# Reading a nanobody interface on a Tol-Pal-associated thioesterase

The target is a Tol-Pal system-associated acyl-CoA thioesterase from Alphaproteobacteria. The site lies across several of its β-strands and the neighboring loops, and the binder is a 124-residue nanobody.

Target sequence: MLHRFECRVYYDEVDFGGIVYYANYLKYIERARTEYVRDLGVDQTVLKDQGLVFAVKKLDADYLRPAKFDDVIRVETGLSAVTGARFFMEQNIWRKDEHLFACAVTIVCLTDLGKPARIPAEIRRKLQKNCA

Starting nanobody: QVQLQESGGGLVQAGGSLRLSCATSTHLRSLSKVAWFRQAPGKEREFVAVLWVRFGLTDYANSVKNRFTISRDNAKNTVYLQMNSLKPEDTAVYYCAARPRIGYSFDPESSYNWGQGTQVTVSS

Numbering runs sequentially along each chain, without an antibody scheme. All structures and binding outcomes here are computed, and none has been measured. Substitutions are always in the binder, and each step builds on, and is compared with, the best design so far.

## CDR2 and its neighbors on the strand face

Step 1 is Trp52→Ser + Leu57→Phe + Arg99→Val. Trp52 lies against target Ser80 and Ala81, hydrogen-bonding to the Ser80 backbone. Leu57 rests on target Thr83 and Phe88, and Arg99 in CDR3 grazes Ala132. With these introduced, predicted affinity falls. No reliable pose emerges, perhaps because serine cannot replace the broad indole ring.

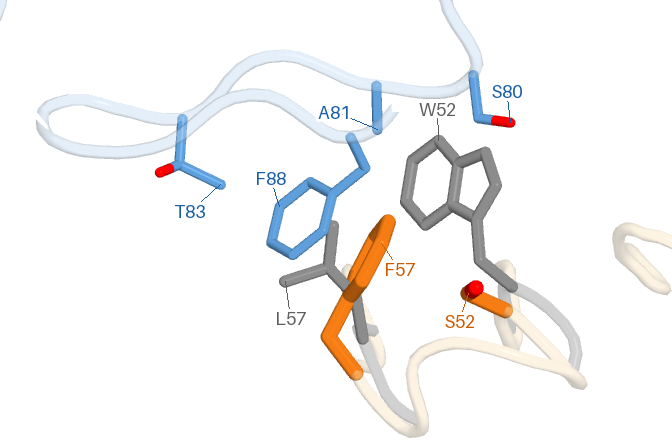
Leu57→Phe and Trp52→Ser near target Ser80, Ala81, Thr83 and Phe88, with old side chains gray, new ones orange and target residues blue. Dashes in these pictures mark polar contacts in a single prediction; the text counts only contacts that most of the models share.

Step 2 is Ser32→Asp + Arg99→Ser + Gly103→Ser + Phe106→Tyr. The old residues only brush the target: Ser32 (CDR1) at Glu90, Arg99 at Ala132, Gly103 at Asn92, Trp94 and His99, and Phe106 at Leu2. Affinity will probably decrease. The placement is uncertain, and an aspartate beside target Glu90 may be repelled.

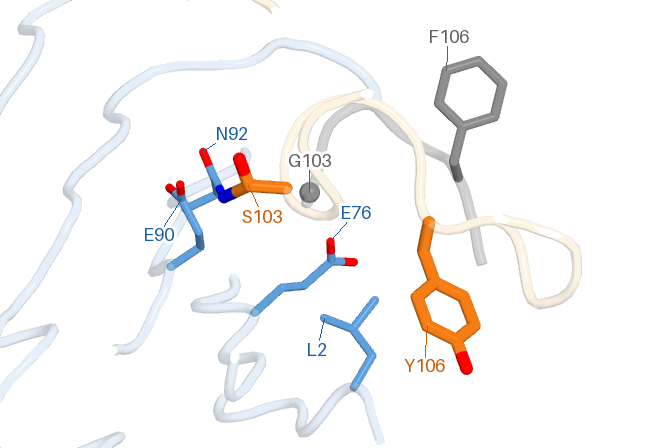
Phe106→Tyr and Gly103→Ser, with target Leu2, Glu76, Glu90 and Asn92.

Step 3 is Phe55→Ser + Gly103→Val + Pro108→Ser. Phe55 covers target Phe88, Glu90 and Ala104, Gly103 has the same light contacts, and Pro108 meets target Leu2. Per the model, binding moves downward. No dependable pose remains, plausibly because serine leaves the patch under Phe55 uncovered.

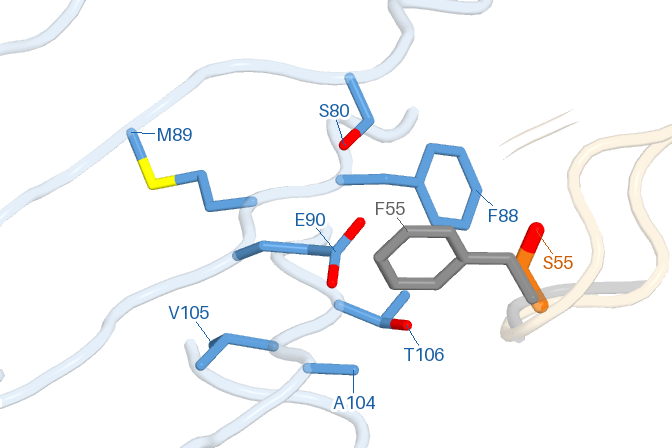
Phe55→Ser overlaid on the earlier pose, with target Ser80, Phe88, Met89, Glu90 and Ala104.

Step 4 is Arg29→Lys + Gly103→Ser + Tyr104→Phe. Arg29 in CDR1 skims target Asp60, Gly103 skims the Trp94 area, and Tyr104 leans on target His99. Binding is expected to stay level. Ser103 meets target Trp94, Phe104 meets Leu2, and Phe55 adds Met89 and Val105. Lys29 has no lasting partner, and the Trp52 hydrogen bond and Leu57's contact with target Thr83 disappear. Gains and losses seem to cancel, and the variant is not kept.

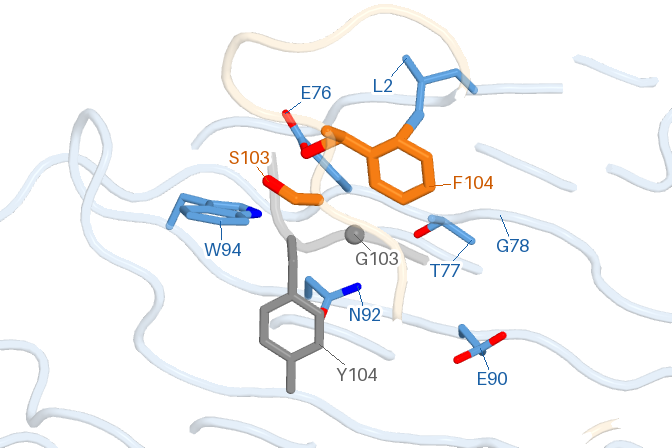
Tyr104→Phe and Gly103→Ser, with the old binder overlaid on the new pose near target Leu2, Glu90, Asn92 and Trp94.

Step 5 is Arg29→Leu + Arg54→Gln + Phe55→Leu + Ser105→Gly. Arg29 borders target Asp60, Arg54 forms salt bridges with Asp60 and Asp62, Phe55 covers the Phe88 patch, and Ser105 brushes Trp94. With these introduced, predicted affinity falls. The model settles on no pose. Removing both arginines near the acidic pair could contribute, as could losing the ring.

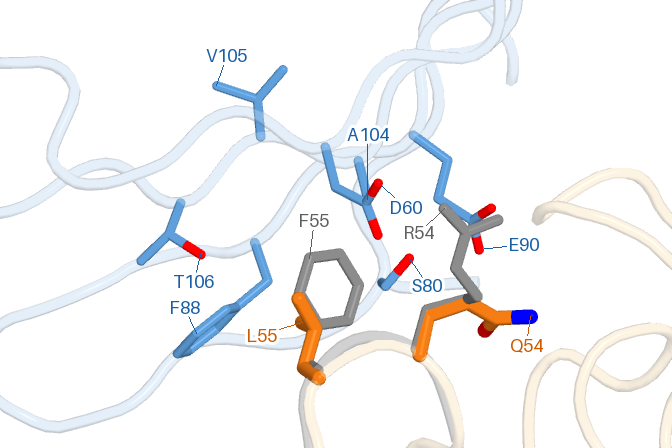
Phe55→Leu and Arg54→Gln overlaid on the earlier pose, with target Asp60, Phe88, Glu90 and Ala104.

## CDR3 and the surface around target Glu90 and Asn92

Step 6 is Ser105→Tyr alone, at a position that just reaches target Trp94. Affinity will probably stay put. The tyrosine finds no steady partner, so its bulk appears to add nothing. Ile102 gains target Ala132, while Arg101 loses its salt bridge to Asp62. The starting design remains the best so far.

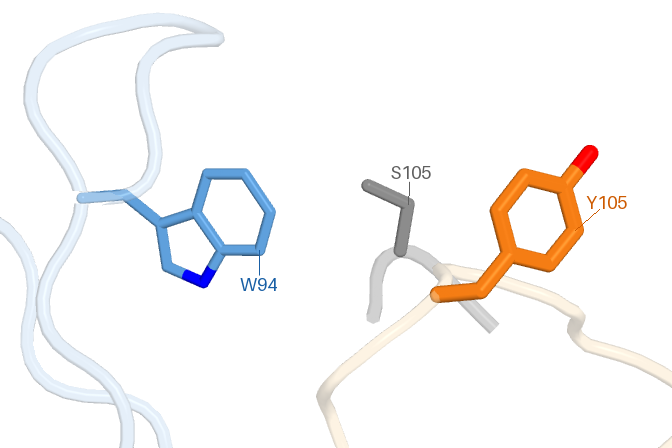
Ser105→Tyr beside target Trp94.

Step 7 is Arg54→Pro + Ile102→Leu + Tyr104→Trp + Pro108→Ser. Arg54 pairs with target Asp60 and Asp62. Ile102 lies on target Glu90 with a backbone hydrogen bond to Asn92, Tyr104 touches His99, and Pro108 touches Leu2. Per the model, binding moves sharply upward, and all four substitutions are carried forward.

Leu102 now fits against target Gly78, Glu90 and Ala132, its backbone bonding to both Glu90 and Asn92. Trp104 hydrogen-bonds to target Asn92 and covers His99 and Ala102. Pro54 makes only faint contact and Ser108 none that lasts. Arg29 takes over the salt bridge to target Asp62 as Arg101 gives it up, and Phe55 spreads onto Ser80 and Met89. A closer CDR3 fit is a likely explanation, though no substitution is isolated.

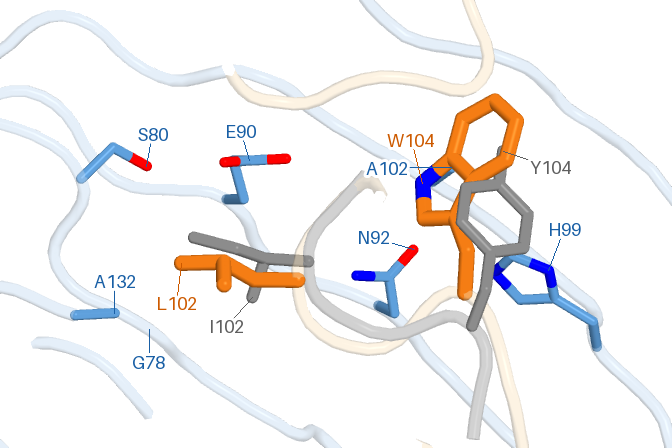
Ile102→Leu and Tyr104→Trp, with target Gly78, Glu90, Asn92, His99, Ala102 and Ala132.

Step 8 is Arg29→Gly + Ser32→Glu + Leu57→Ile + Leu102→Asn. Arg29 pairs with target Asp62, Ser32 now hydrogen-bonds to Glu90, Leu57 rests on Thr83 and Phe88, and Leu102 fills the space by Gly78. Binding is expected to decrease steeply. The pose is unresolved. A lost salt bridge, an acid facing target Glu90 and a polar amide replacing leucine are all plausible causes.

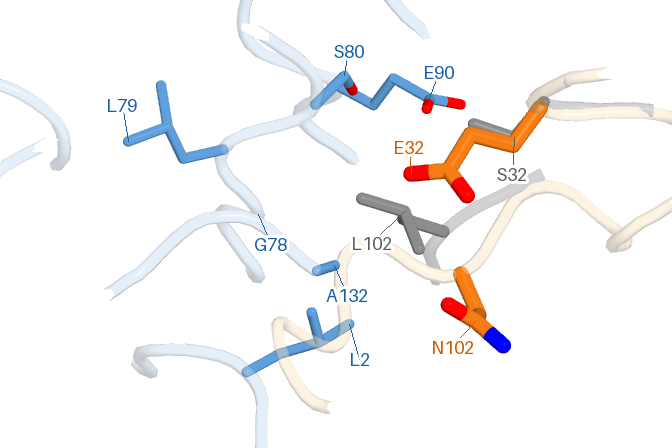
Leu102→Asn and Ser32→Glu overlaid on the earlier pose, with target Gly78, Ser80, Glu90 and Ala132.

Step 9 is Arg29→Tyr + Ser32→Glu + Phe55→Leu + Arg99→Val. Arg29 and Ser32 hold target Asp62 and Glu90, Phe55 spans Ser80, Phe88, Met89, Glu90, Ala104 and Val105, and Arg99 bonds to the Ala132 backbone. With these introduced, predicted affinity falls a long way. No trustworthy pose forms. CDR1 again turns more negative opposite an acidic surface, and leucine may be too small for the Phe55 patch.

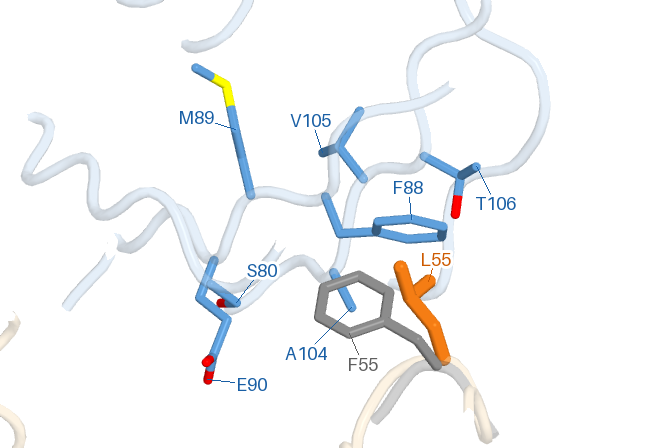
Phe55→Leu overlaid on the earlier pose, with target Ser80, Phe88, Met89, Glu90, Ala104 and Val105.

Step 10 is Pro54→Asp + Phe55→Leu + Leu102→Gly. Pro54 grazes target Asp60, Glu90 and Ala104, while Phe55 and Leu102 lie on either side of Glu90's contact area. Affinity will probably decrease greatly. The binder has no clear placement, possibly because two packing side chains shrink while an acid arrives near target Asp60.

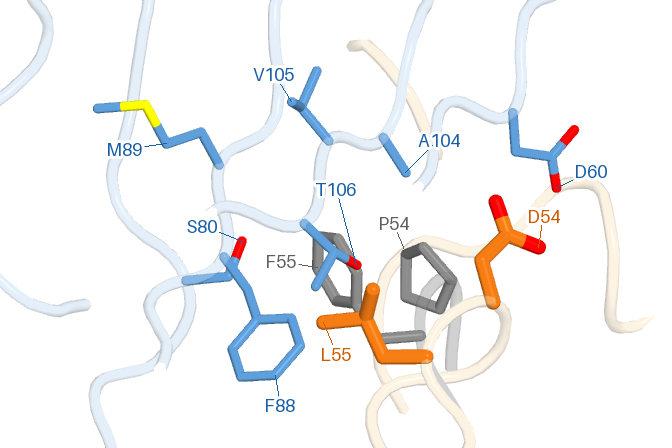
Phe55→Leu and Pro54→Asp, with target Asp60, Ser80, Phe88 and Ala104.

Step 11 is Leu102→Phe + Ser105→Tyr + Phe106→Tyr. Leu102 sits among target Gly78, Glu90 and Ala132, Ser105 brushes Trp94, and Phe106 now lies on Trp94 and Asp97. Per the model, binding moves far downward. The pose shifts, taking Phe102 to target His99 and Tyr105 to Leu2, with Tyr106 unengaged. Arg101 trades target Glu90 for Asp62, Gly103 loses its backbone bond to Trp94, and Phe55 leaves Ser80. The ring may not fit where leucine does.

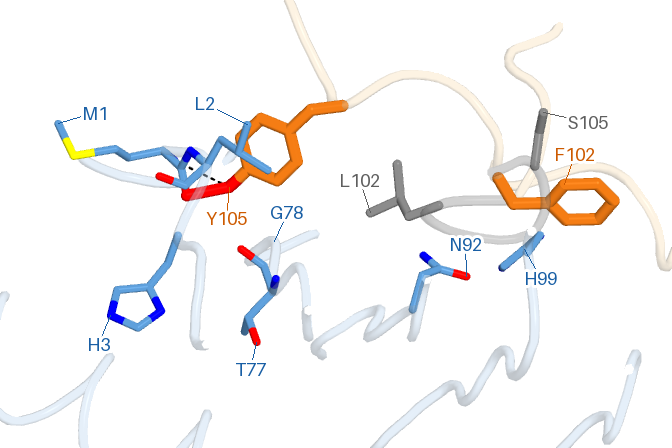
Leu102→Phe and Ser105→Tyr, with the old binder overlaid on the new pose near target Leu2, Gly78, Asn92 and His99.

Step 12 is Trp52→Leu + Leu102→Tyr + Phe106→Tyr. Trp52 holds target Ser80 and Ala81, Leu102 bonds to Glu90 and Asn92, and Phe106 rests on Trp94 and Asp97. Binding is expected to decrease. The binder shifts again, with Tyr102 on target Leu64, His99 and Ala102, and Tyr106 on Met1 and Leu2. Leu52 keeps only slight contact and cannot donate the indole's hydrogen bond. Lys33 gains a bond to target Ala132, but Phe55, Leu57 and Arg101 each lose a contact. An aromatic at 102 again seems to displace the loop.

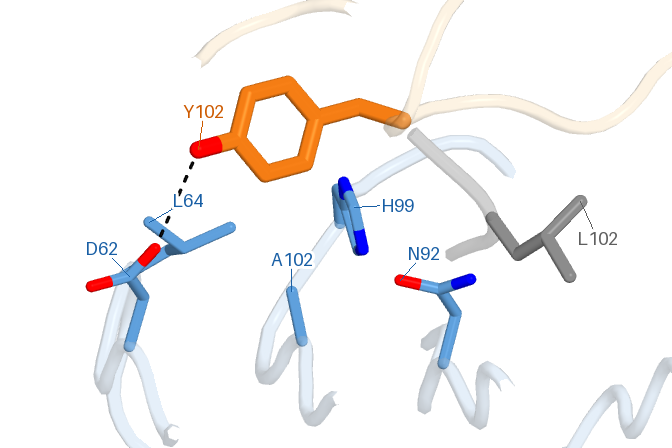
Leu102→Tyr, with the old binder overlaid on the new pose near target Leu64, Asn92, His99 and Ala102.

## The CDR2 backbone and the rim near target Trp94

Step 13 is Val53→Pro alone, at a CDR2 position with no steady target contact. With it introduced, predicted affinity rises, and the proline is kept. Pro53 has no lasting contact either, and Trp52 stops packing against target Ser80, so contacts do not explain the gain. Adjacent prolines at 53 and 54 may stiffen the loop in a suitable shape.

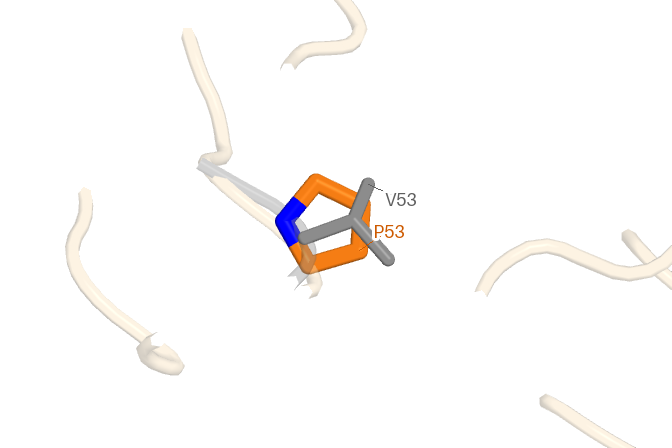
Val53→Pro, with no target residue close enough to be drawn.

Step 14 is Phe55→Leu + Leu57→Phe + Leu102→Arg. Phe55 and Leu57 share target Phe88, and Leu102 occupies its place by Gly78 and Glu90. Affinity will probably decrease markedly. No credible pose is found. Swapping ring and leucine in CDR2 may spoil the fit, and arginine may suit position 102 poorly despite the nearby acid.

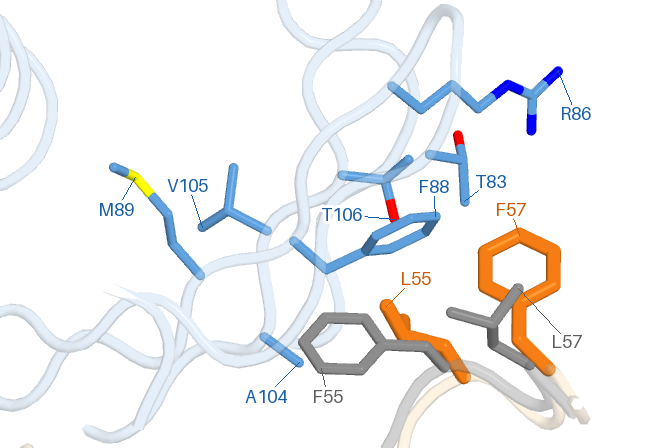
Phe55→Leu and Leu57→Phe overlaid on the earlier pose, with target Thr83, Arg86, Phe88 and Ala104.

Step 15 is Pro54→Gly + Arg99→His + Ser105→Lys. Pro54 skims target Asp60, Glu90 and Ala104, Arg99 bonds to the Ala132 backbone, and Ser105 brushes Trp94. Per the model, binding moves strongly downward. Gly54 only grazes target Ala104, and His99 of the binder has no steady contact. Lys105 lies on target Trp94 and pairs with Asp97 but comes close to Arg74, while Phe106 loses Asp97. Charge repulsion and a looser CDR2 may outweigh the new salt bridge.

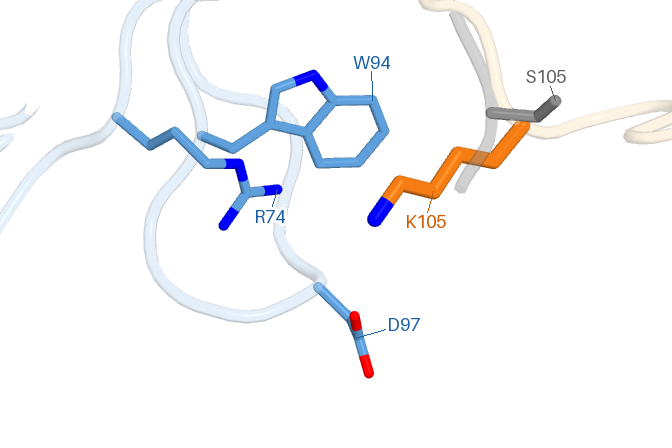
Ser105→Lys, with target Arg74, Trp94 and Asp97.

Step 16 is Arg99→Tyr + Phe106→Tyr + Ser111→Ala. Arg99 bonds to the backbone of target Ala132, Phe106 touches Asp97, and Ser111 has no steady contact. Binding is expected to increase, and all three are kept. Tyr99 lies against target Ala132, Tyr106 spreads over Arg74, Trp94, Lys96 and Asp97, and Ala111 remains unengaged. A hydroxyl-bearing ring plausibly suits this charged rim. Tyr106 also appears in three weaker variants, however, so any benefit probably depends on the rest of the loop staying seated.

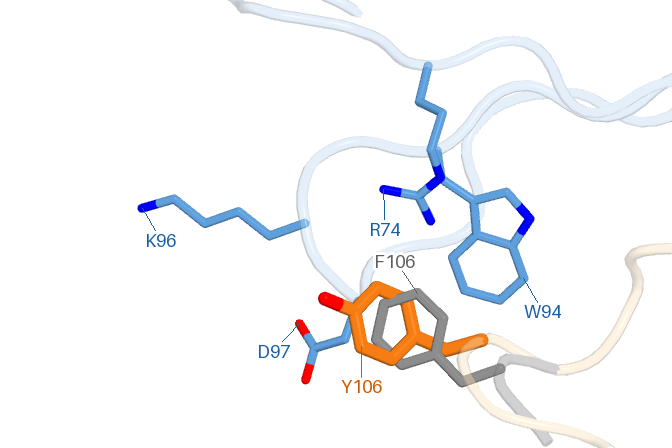
Phe106→Tyr, with target Arg74, Trp94, Lys96 and Asp97.

## The assembled interface

The step 16 design is the best overall, with a confidently modelled interface and far stronger predicted binding than the start. It carries Val53→Pro + Arg54→Pro + Arg99→Tyr + Ile102→Leu + Tyr104→Trp + Phe106→Tyr + Pro108→Ser + Ser111→Ala.

Final nanobody: QVQLQESGGGLVQAGGSLRLSCATSTHLRSLSKVAWFRQAPGKEREFVAVLWPPFGLTDYANSVKNRFTISRDNAKNTVYLQMNSLKPEDTAVYYCAAYPRLGWSYDSESAYNWGQGTQVTVSS

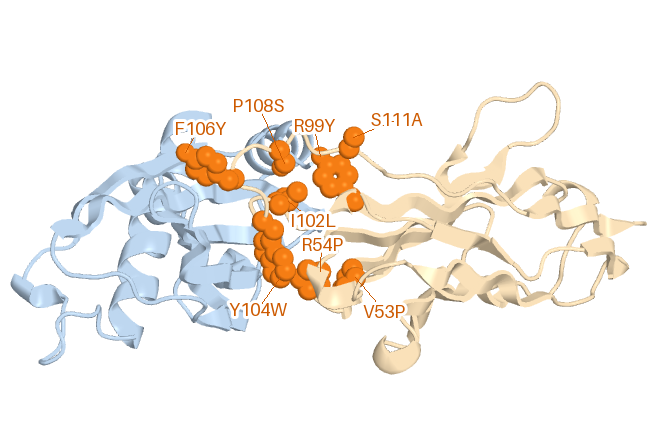
The whole final complex, with the target pale blue, the binder pale orange and side chains that differ from the start as orange spheres.

## What the target wants

In CDR2, the predictions favor Phe55 over target Phe88, Met89 and Ala104, flanked by Trp52 at Ser80 and Ala81 and Leu57 at Thr83. They also favor prolines at 53 and 54, with the gain isolated only for Pro53.

In CDR3, they favor a medium aliphatic side chain, Leu102, with backbone bonds to target Glu90 and Asn92. Gly103 bonds to target Trp94, Trp104 both bonds to Asn92 and covers His99, and tyrosines at 99 and 106 cover Ala132 and the charged rim. The target's acids are met by Arg29 at Asp60 and Asp62, and by Ser32 and Arg101 at Glu90.

The predictions argue against smaller side chains at 52 or 55, acids at 32 or 54, lysine at 105 near target Arg74, and aromatic, polar or glycine replacements for Leu102. Each of these comes from steps with several substitutions, so the recurring patterns at 55 and 102 deserve the most weight.